The target is a NifU C-terminal domain-containing protein from Halobacteriaceae, annotated to the NIF system of FeS cluster assembly: MSADNSERPTGDVDPERDLTERVETFLARNFPQIQLHGGTAGVEGVDAESGEVWLALGGACSGCGISPMTVGAIQSRLPQEVPEISTVHVDAGGTGGHF

The starting design is a 90-residue minibinder: SDNLKAALKEYAPGELVDDFFDLAKEVVKGDEELRRRADAVLESDDPDAISELYKVAKDAAKKIGSMKKQVALLHLRRDIKRAIKAARNN

This is the structural model for those sequences.
């Protein structure tokens, strides 16, 4: 899957892209166990005006979710490390038997 | 009323505006207070009122528990606002 990583030097930062990268860095640095155990962690969106972020977290297998303790830790610590974020919405997966 | 929708179509692609309005109306259908607030915003002829319609629709999407619809509203609003900015800076 090809990803376009070409970036011109930026003198005018897009606040939503900046916040997205900082949240991704936070997850990689503080919750590396998600990817180390085959899970996923992605930023679905950021609203810089309201300070909201939407995260999709998944476990290693179909129907496996990220533990509630991990979700809670992310929701508590992310605003402490990225002060522009005040609300963290998480879809942690782990829904068995759904259509 | 079509006032806001028509105003937005002067700046942004019609399909993008239609998609946003269809989703906004869908999410507010089940909550009479949010529906009334959305209807009031639709009377505006100021394209910047999209921010208030977005707030109402996002609240409705949160109430029905749909993160997918919240993210869709966010992206549609962002793309419409970028189109407005580009048109005004032209």
């Amino acid at each position: 899957m090809s990803a376009d990583n070409s970036e011109r030097p930026t003198g005018d930062v897009d606040p939503e892209r900046d916040l997205t990268e900082r949240v991704e860095t936070f997850l990689a640095r503080n919750f590396p166990q998600i990817q180390l155990h085959g899970g996923t962690a992605g930023v679905e969106g950021v609203d810089a005006e309201s300070g909201e972020v939407w995260l999709a977290l998944g476990g290693a297998c179909s129907g496996c979710g990220i533990s509630p303790m991990t979700v809670g830790a992310i929701q508590s610590r992310l605003p402490q490390e990225v002060p522009e974020i005040s609300t963290v919405h998480v879809d942690a997966g782990g829904t068995g038997g759904h259509f | 009323s079509d006032n806001l929708k028509a105003a937005l179509k002067e700046y942004a692609p019609g399909e993008l505006v239609d998609d946003f309005f269809d989703l906004a109306k869908e999410v507010v259908k089940g909550d009479e207070e949010l529906r009334r607030r959305a209807d009031a915003v639709l009377e505006s002829d100021d394209p910047d009122a999209i921010s208030e319609l977005y707030k109402v629709a996002k609240d409705a999407a949160k109430k029905i528990g749909s993160m997918k619809k919240q993210v869709a509203l966010l992206h549609l609003r962002r793309d419409i606002k970028r189109a407005i900015k580009a048109a005004r800076n032209n």

The site is a patch of β-strands where the target's Trp54 sits among acidic residues, including Glu44, Asp47, Glu52 and Asp91, with Asp14 and Glu49 in nearby loops. The binder lays helix 5 across it, with support from helix 4. Every structure and outcome here comes from computation, and none from measurement. Each trial modifies the current lead, the best design so far, and is judged against it.

## Trial 1: Q70N

The binder's Gln70, on helix 5, rests against the target's Trp54 and hydrogen-bonds to it. Q70N keeps the amide but shortens the side chain by one carbon. This is predicted to be very harmful, and no reliable binding pose emerges. The shorter amide may be unable to reach the indole ring.

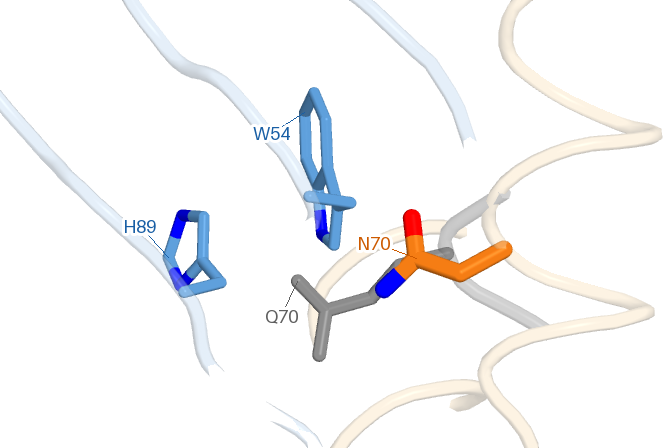
Q70N, with the old side chain in gray, the new one in orange, and the target's Trp54 and His89 in blue. In every panel, a dashed line is a polar contact in that particular model; the text goes by what most predictions agree on, which may be fewer bonds.

## Trial 2: Q70K

Q70K replaces the same partner of Trp54 with a long, positively charged lysine. The substitution is predicted to be severely harmful, leaving the binder's placement uncertain. Lysine might seem to suit an acidic target, but it cannot accept a hydrogen bond from the indole NH, which is plausibly glutamine's job.

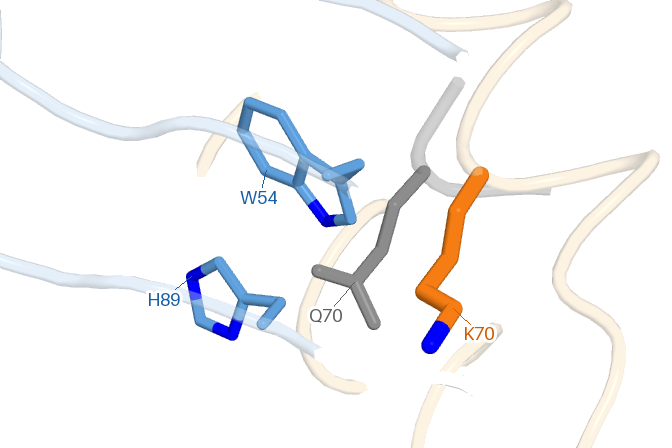
Q70K beside the target's Trp54 and His89.

## Trial 3: V71M

Next along helix 5, Val71 sits against the target's Glu44 and Trp54. V71M offers a longer hydrophobic side chain, and is predicted to be very harmful. The complex cannot be modelled with confidence, perhaps because methionine needs more room than there is between helix and strands.

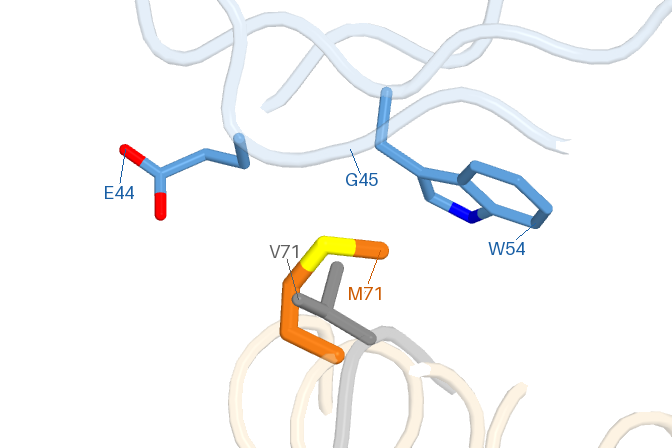
V71M with the target's Glu44, Gly45 and Trp54.

## Trial 4: Y54E, K62R and R78Y

On the binder's helix 4, Y54E replaces a tyrosine that hydrogen-bonds to the target's Asp47, and K62R replaces a lysine that grazes Glu52 and His89. On helix 5, R78Y changes an arginine that only brushes the target's Glu16. Together they are predicted to be strongly harmful.

Arg62 forms a salt bridge with Glu52, and Tyr78 lies against Asp14 and Glu16, hydrogen-bonding to the former. However, the binder's Arg82 loses its bridge to Asp14, and its new Glu54 puts a negative charge beside Asp47. That repulsion is a likely culprit, though no substitution here is tested alone.

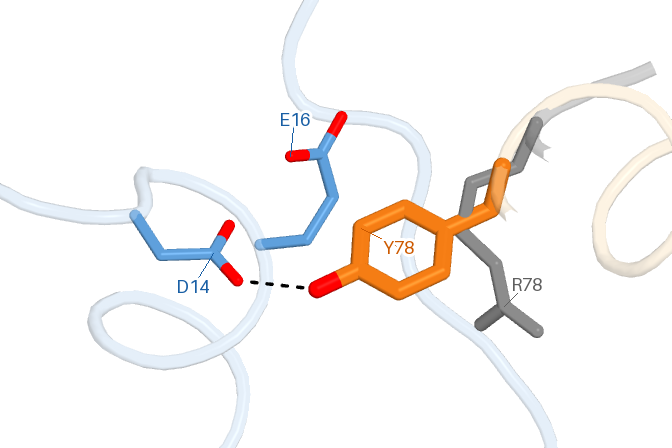
R78Y near the target's Asp14 and Glu16.

## Trial 5: K58V, M67I and Q70M

K58V replaces a helix 4 lysine that pairs with the target's Glu52 and leans on Trp54. M67I changes a helix 5 methionine touching Glu44, Trp54, Leu55 and Asp91, while Q70M removes the amide bonded to Trp54. The combination is predicted to be very harmful.

Val58 makes no lasting contact, Ile67 keeps only Asp91, and Met70 touches Trp54 without a hydrogen bond. All three give something up, so they may share the blame.

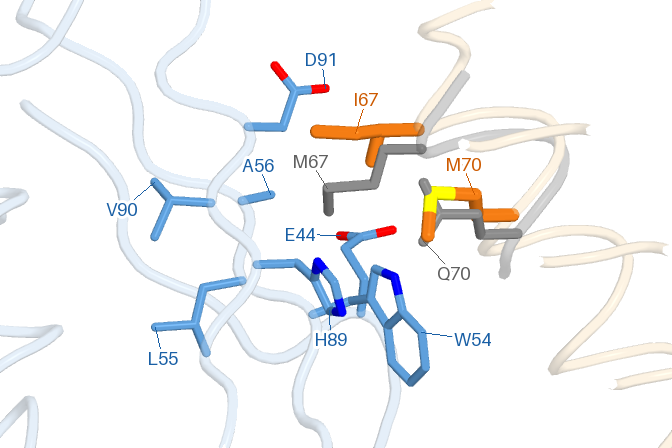
M67I and Q70M among target residues including Glu44, Trp54, Leu55 and Asp91.

## Trial 6: M67F

M67F puts an aromatic ring where the binder's methionine meets the target's Glu44, Trp54, Leu55 and Asp91. It is predicted to be helpful, and this design becomes the current lead.

Phe67 keeps all four contacts and adds the target's His89 and Val90. A broad, rigid ring probably covers these neighbouring strands more fully than a thin, flexible chain does.

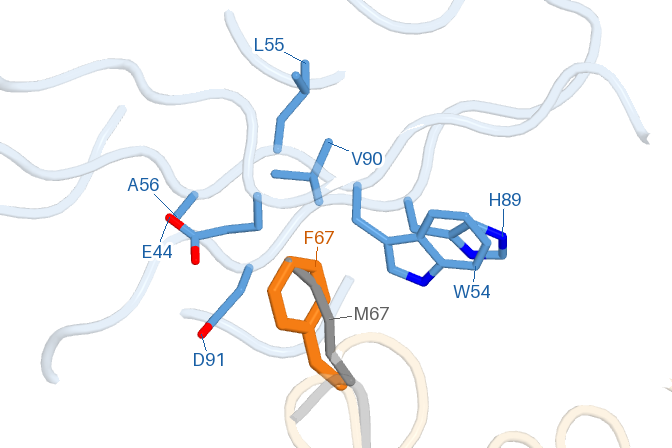
M67F with target residues including Glu44, Trp54, His89, Val90 and Asp91.

## Trial 7: V71A

V71A trims two methyl groups from the binder's valine beside the target's Glu44 and Trp54. The change is predicted to be harmful.

Ala71 scarcely reaches Glu44 and no longer meets Trp54. Elsewhere, the binder's Lys58 and Lys62 gain salt bridges while its Lys81 loses one. With methionine also disfavoured, the position seems to need a close match in size.

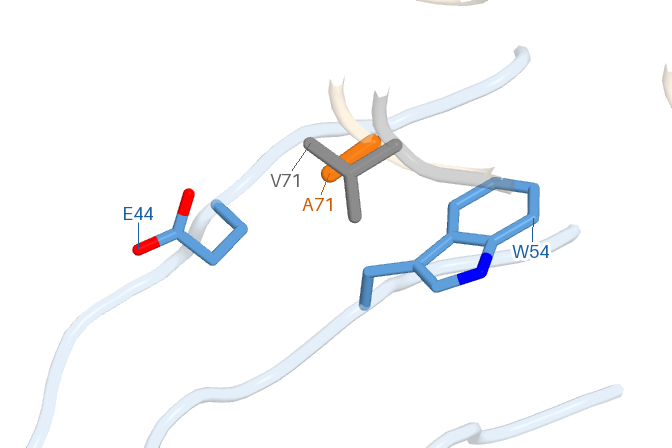
V71A next to the target's Glu44 and Trp54.

## Trial 8: Q70I

With Q70I, a branched hydrocarbon replaces the glutamine that both touches and hydrogen-bonds to the target's Trp54. This is predicted to be harmful.

Ile70 keeps the contact but cannot make the bond, which may explain the decline. Other interactions shift too: the binder's Tyr54 engages the target's Asp47 and its Lys55 pairs with Glu49, while its Leu74 loses Val46 and its Arg77 loses Asp47.

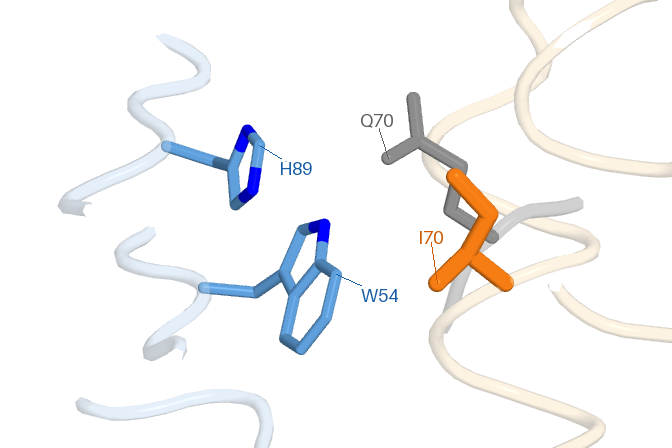
Q70I alongside the target's Trp54 and His89.

## Trial 9: L74F

Leu74, on the binder's helix 5, covers the target's Gly45, Val46, Asp47 and Trp54. Enlarging it with L74F is predicted to be harmful.

Phe74 retains those neighbours and adds the target's Glu16, and the binder's Lys58 and Lys62 gain salt bridges. The contacts do not explain the result, although the ring could be too bulky to sit comfortably against the strand.

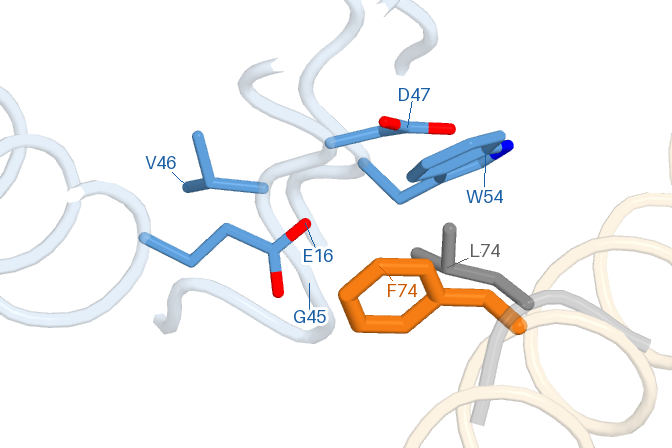
L74F with the target's Glu16, Gly45, Val46, Asp47 and Trp54.

## Trial 10: Q70Y

Q70Y gives the target's Trp54 an aromatic neighbour in place of its hydrogen-bonded glutamine. The exchange is predicted to be very harmful, and it yields no dependable model of the complex. Tyrosine has a polar tip, but its large ring probably cannot put that tip where the amide sits.

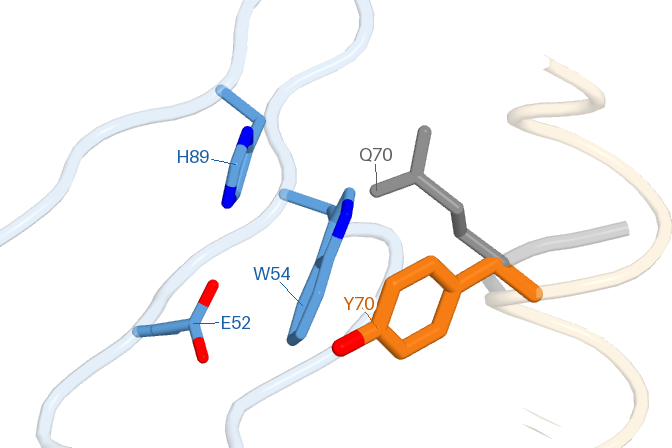
Q70Y near the target's Glu52, Trp54 and His89.

## Trial 11: Q70H

Q70H swaps the same glutamine on Trp54 for a smaller ring that can donate or accept hydrogen bonds. Histidine is predicted to be strongly harmful here.

His70 lies against Trp54 without bonding to it, while the binder's Lys62 gains a bridge to the target's Glu52. Polarity alone seems insufficient without glutamine's reach and geometry.

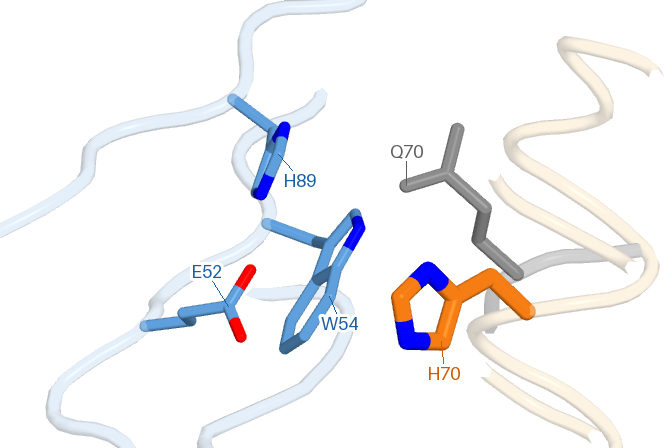
Q70H near the target's Glu52, Trp54 and His89.

## Trial 12: Y54P

In the current lead, the binder's Tyr54 only skims the target's Asp47 and Trp54. Y54P turns it into proline, which is predicted to be severely harmful. No convincing pose is found. Proline lacks the backbone NH used in helical hydrogen bonding, so it likely distorts helix 4, however little the old side chain touched.

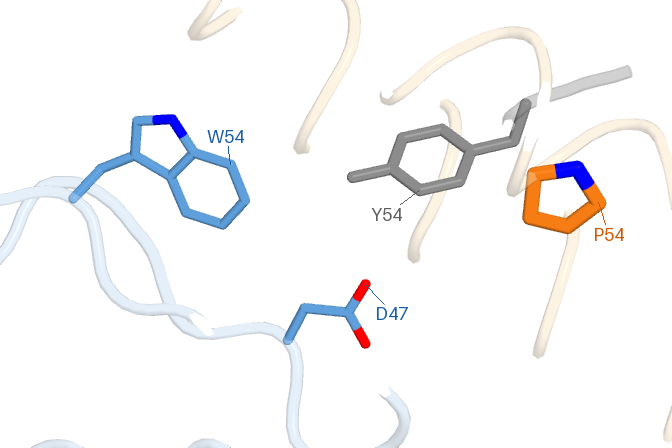
Y54P, laid onto the earlier design's pose, with the target's Asp47 and Trp54.

## Trial 13: L74R

L74R brings a positive charge to the spot where the binder's leucine covers the target's Gly45, Val46, Asp47 and Trp54. It is predicted to be very harmful.

Arg74 pairs with the target's Glu16, hydrogen-bonds to the Val46 backbone and touches Val46 and Trp54, but gives up Gly45 and Asp47. Fitting a long, charged side chain into this space may cost more than the new bonds return.

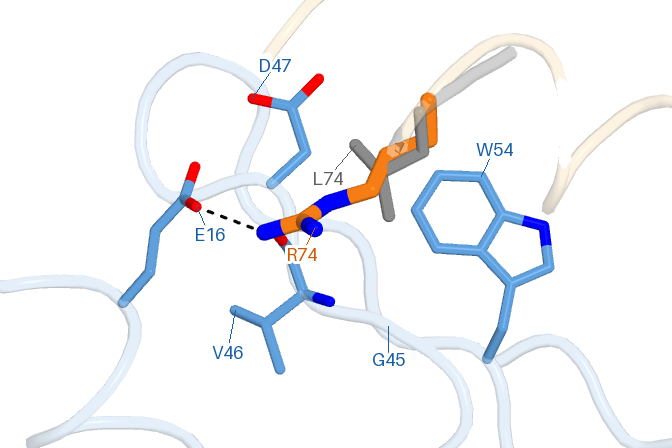
L74R among the target's Glu16, Gly45, Val46, Asp47 and Trp54.

## Trial 14: F21I, F67M and L74F

F21I alters a helix 2 residue with no stable target contact. F67M removes the ring spanning the target's strands around Trp54, and L74F enlarges the leucine over Gly45 to Asp47. As a set, they are predicted to be very harmful.

Ile21 stays out of the interface, Met67 holds only Trp54 and Asp91, and Phe74 again reaches Glu16. The binder's Arg77 switches from Asp47 to Glu49. Met67 and Phe74 have each fared worse in single comparisons, so their costs may add up. The effect of Ile21 is unknown.

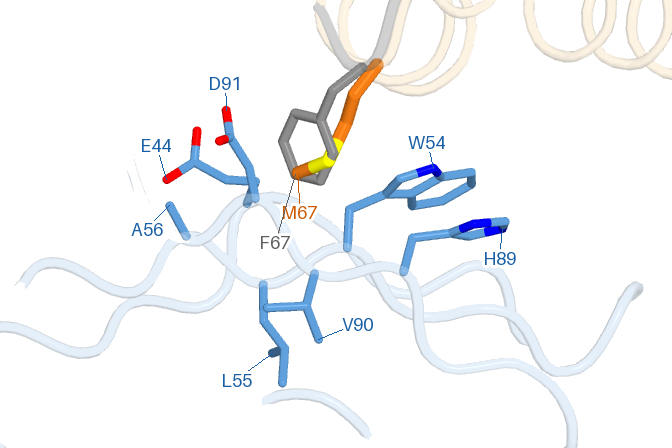
F67M with target residues including Trp54, His89, Val90 and Asp91.

## Trial 15: V71H

V71H sets a polar ring where the binder's valine meets the target's Glu44 and Trp54. Predicted to be very harmful, it leaves the binder without a well-defined pose. As with methionine, the side chain probably outgrows a space that valine fills and alanine underfills.

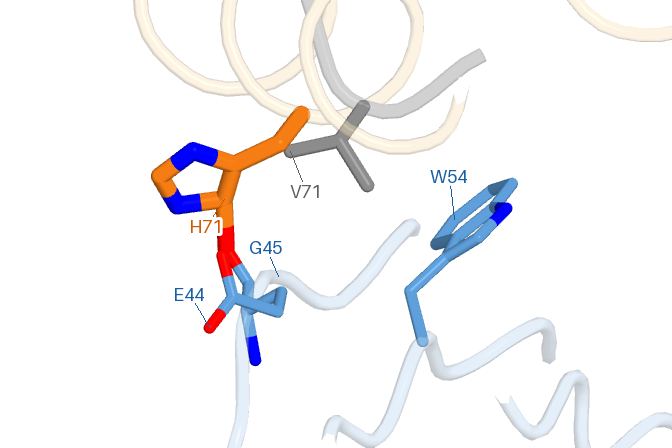
V71H beside the target's Glu44, Gly45 and Trp54.

## Trial 16: F67T

The binder's Phe67 spans the target's Glu44, Trp54, Leu55 and His89 to Asp91. F67T makes it small and polar, a change predicted to be strongly harmful.

Thr67 is left with a glancing contact to Trp54. New polar contacts from the binder's Tyr54 and Lys62 apparently cannot make up for uncovering so much surface.

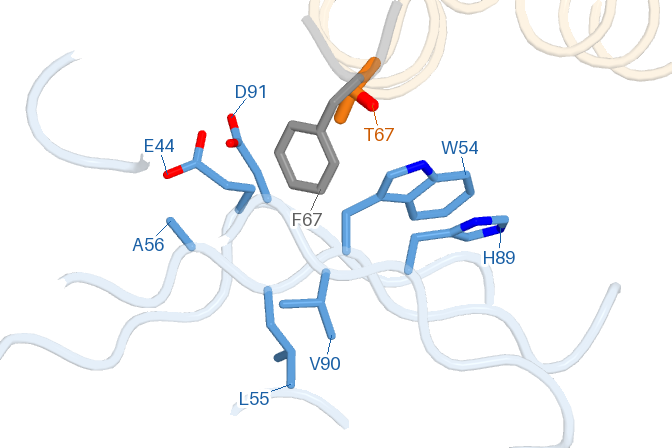
F67T with target residues including Glu44, Trp54, Leu55 and His89.

## Trial 17: L74N

L74N exchanges the binder's leucine over the target's Gly45, Val46, Asp47 and Trp54 for an amide of similar shape. This substitution is predicted to be helpful, and it joins Phe67 in the current lead.

Asn74 trades leucine's packing for a hydrogen bond to the Val46 backbone. On helix 4, Tyr54 hydrogen-bonds to the target's Asp47, and Lys58 gains a salt bridge to Asp47 and a hydrogen bond to Ser50. Arginine also reaches the Val46 backbone, so that bond cannot be the whole story. Asparagine's advantage may be making it with a compact, neutral side chain.

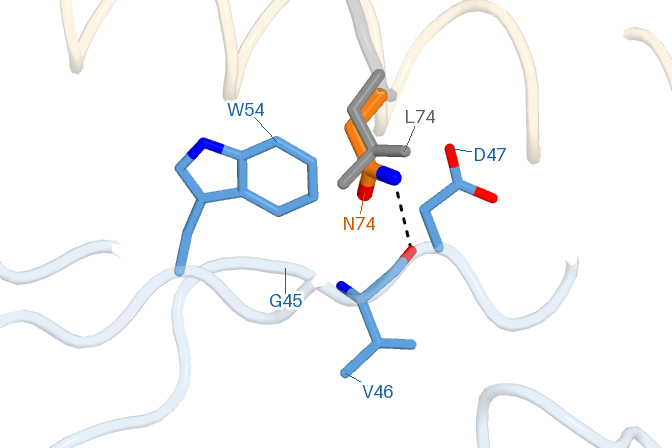
L74N with the target's Gly45, Val46, Asp47 and Trp54.

## Trial 18: D2P, L34S and R78L

D2P, in a binder loop, and L34S, in helix 3, change residues with no persistent target contact. R78L replaces the helix 5 arginine that brushes the target's Glu16. The trio is predicted to be helpful, and all three are kept.

Pro2 and Ser34 remain off the interface, while Leu78 settles against Glu16. The binder's Asn74 now touches Trp54, and its Arg77 drops a bridge to Glu16 and gains one to Glu49. Leucine may suit the nonpolar stem of Glu16, but its share cannot be separated from those of the other two substitutions.

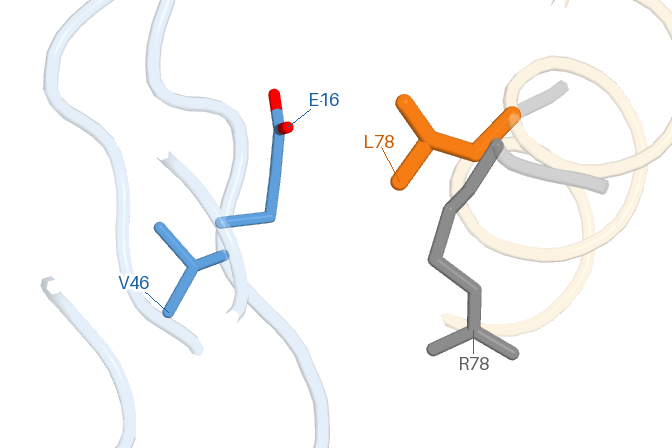
R78L beside the target's Glu16 and Val46.

## What this target wants

The best design carries D2P, L34S, M67F, L74N and R78L: SPNLKAALKEYAPGELVDDFFDLAKEVVKGDEESRRRADAVLESDDPDAISELYKVAKDAAKKIGSFKKQVALNHLRLDIKRAIKAARNN

Its interface is modelled with confidence and is predicted to be far better than the starting one.

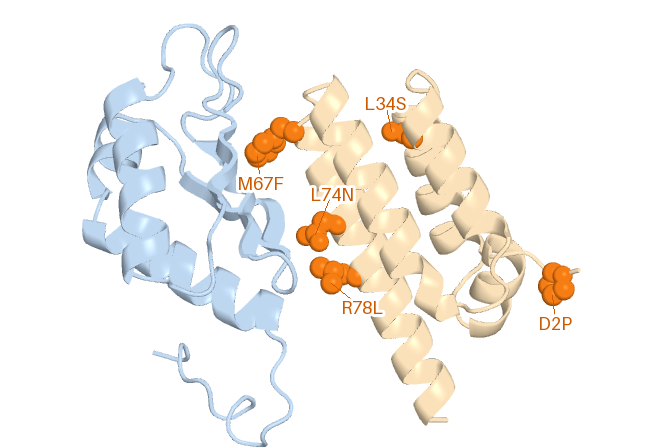
The final complex, with the target in pale blue, the binder in pale orange and side chains that differ from the start as orange spheres.

The predictions favour a helix fitted closely around the target's Trp54. On the binder, that means a broad aromatic ring at 67, glutamine at 70 to hydrogen-bond to the indole, and a compact valine at 71. A small, neutral amide at 74 bonds to the backbone of the target's Val46, while the binder's His75 does the same at Glu44. Leucine at 78 fits against the target's Glu16, though its benefit is seen only in combination.

Around this centre, the favoured design meets the target's acids with Lys58, Lys62, Arg77, Lys81 and Arg82, plus a hydrogen bond from Tyr54. Extra salt bridges also appear in many losing variants, so they seem a poor substitute for a good central fit. The predictions argue against shrinking 67, replacing Gln70, resizing 71 or putting a bulky residue at 74. At binder position 54, they disfavour proline and, less certainly, a negative charge facing the target's Asp47.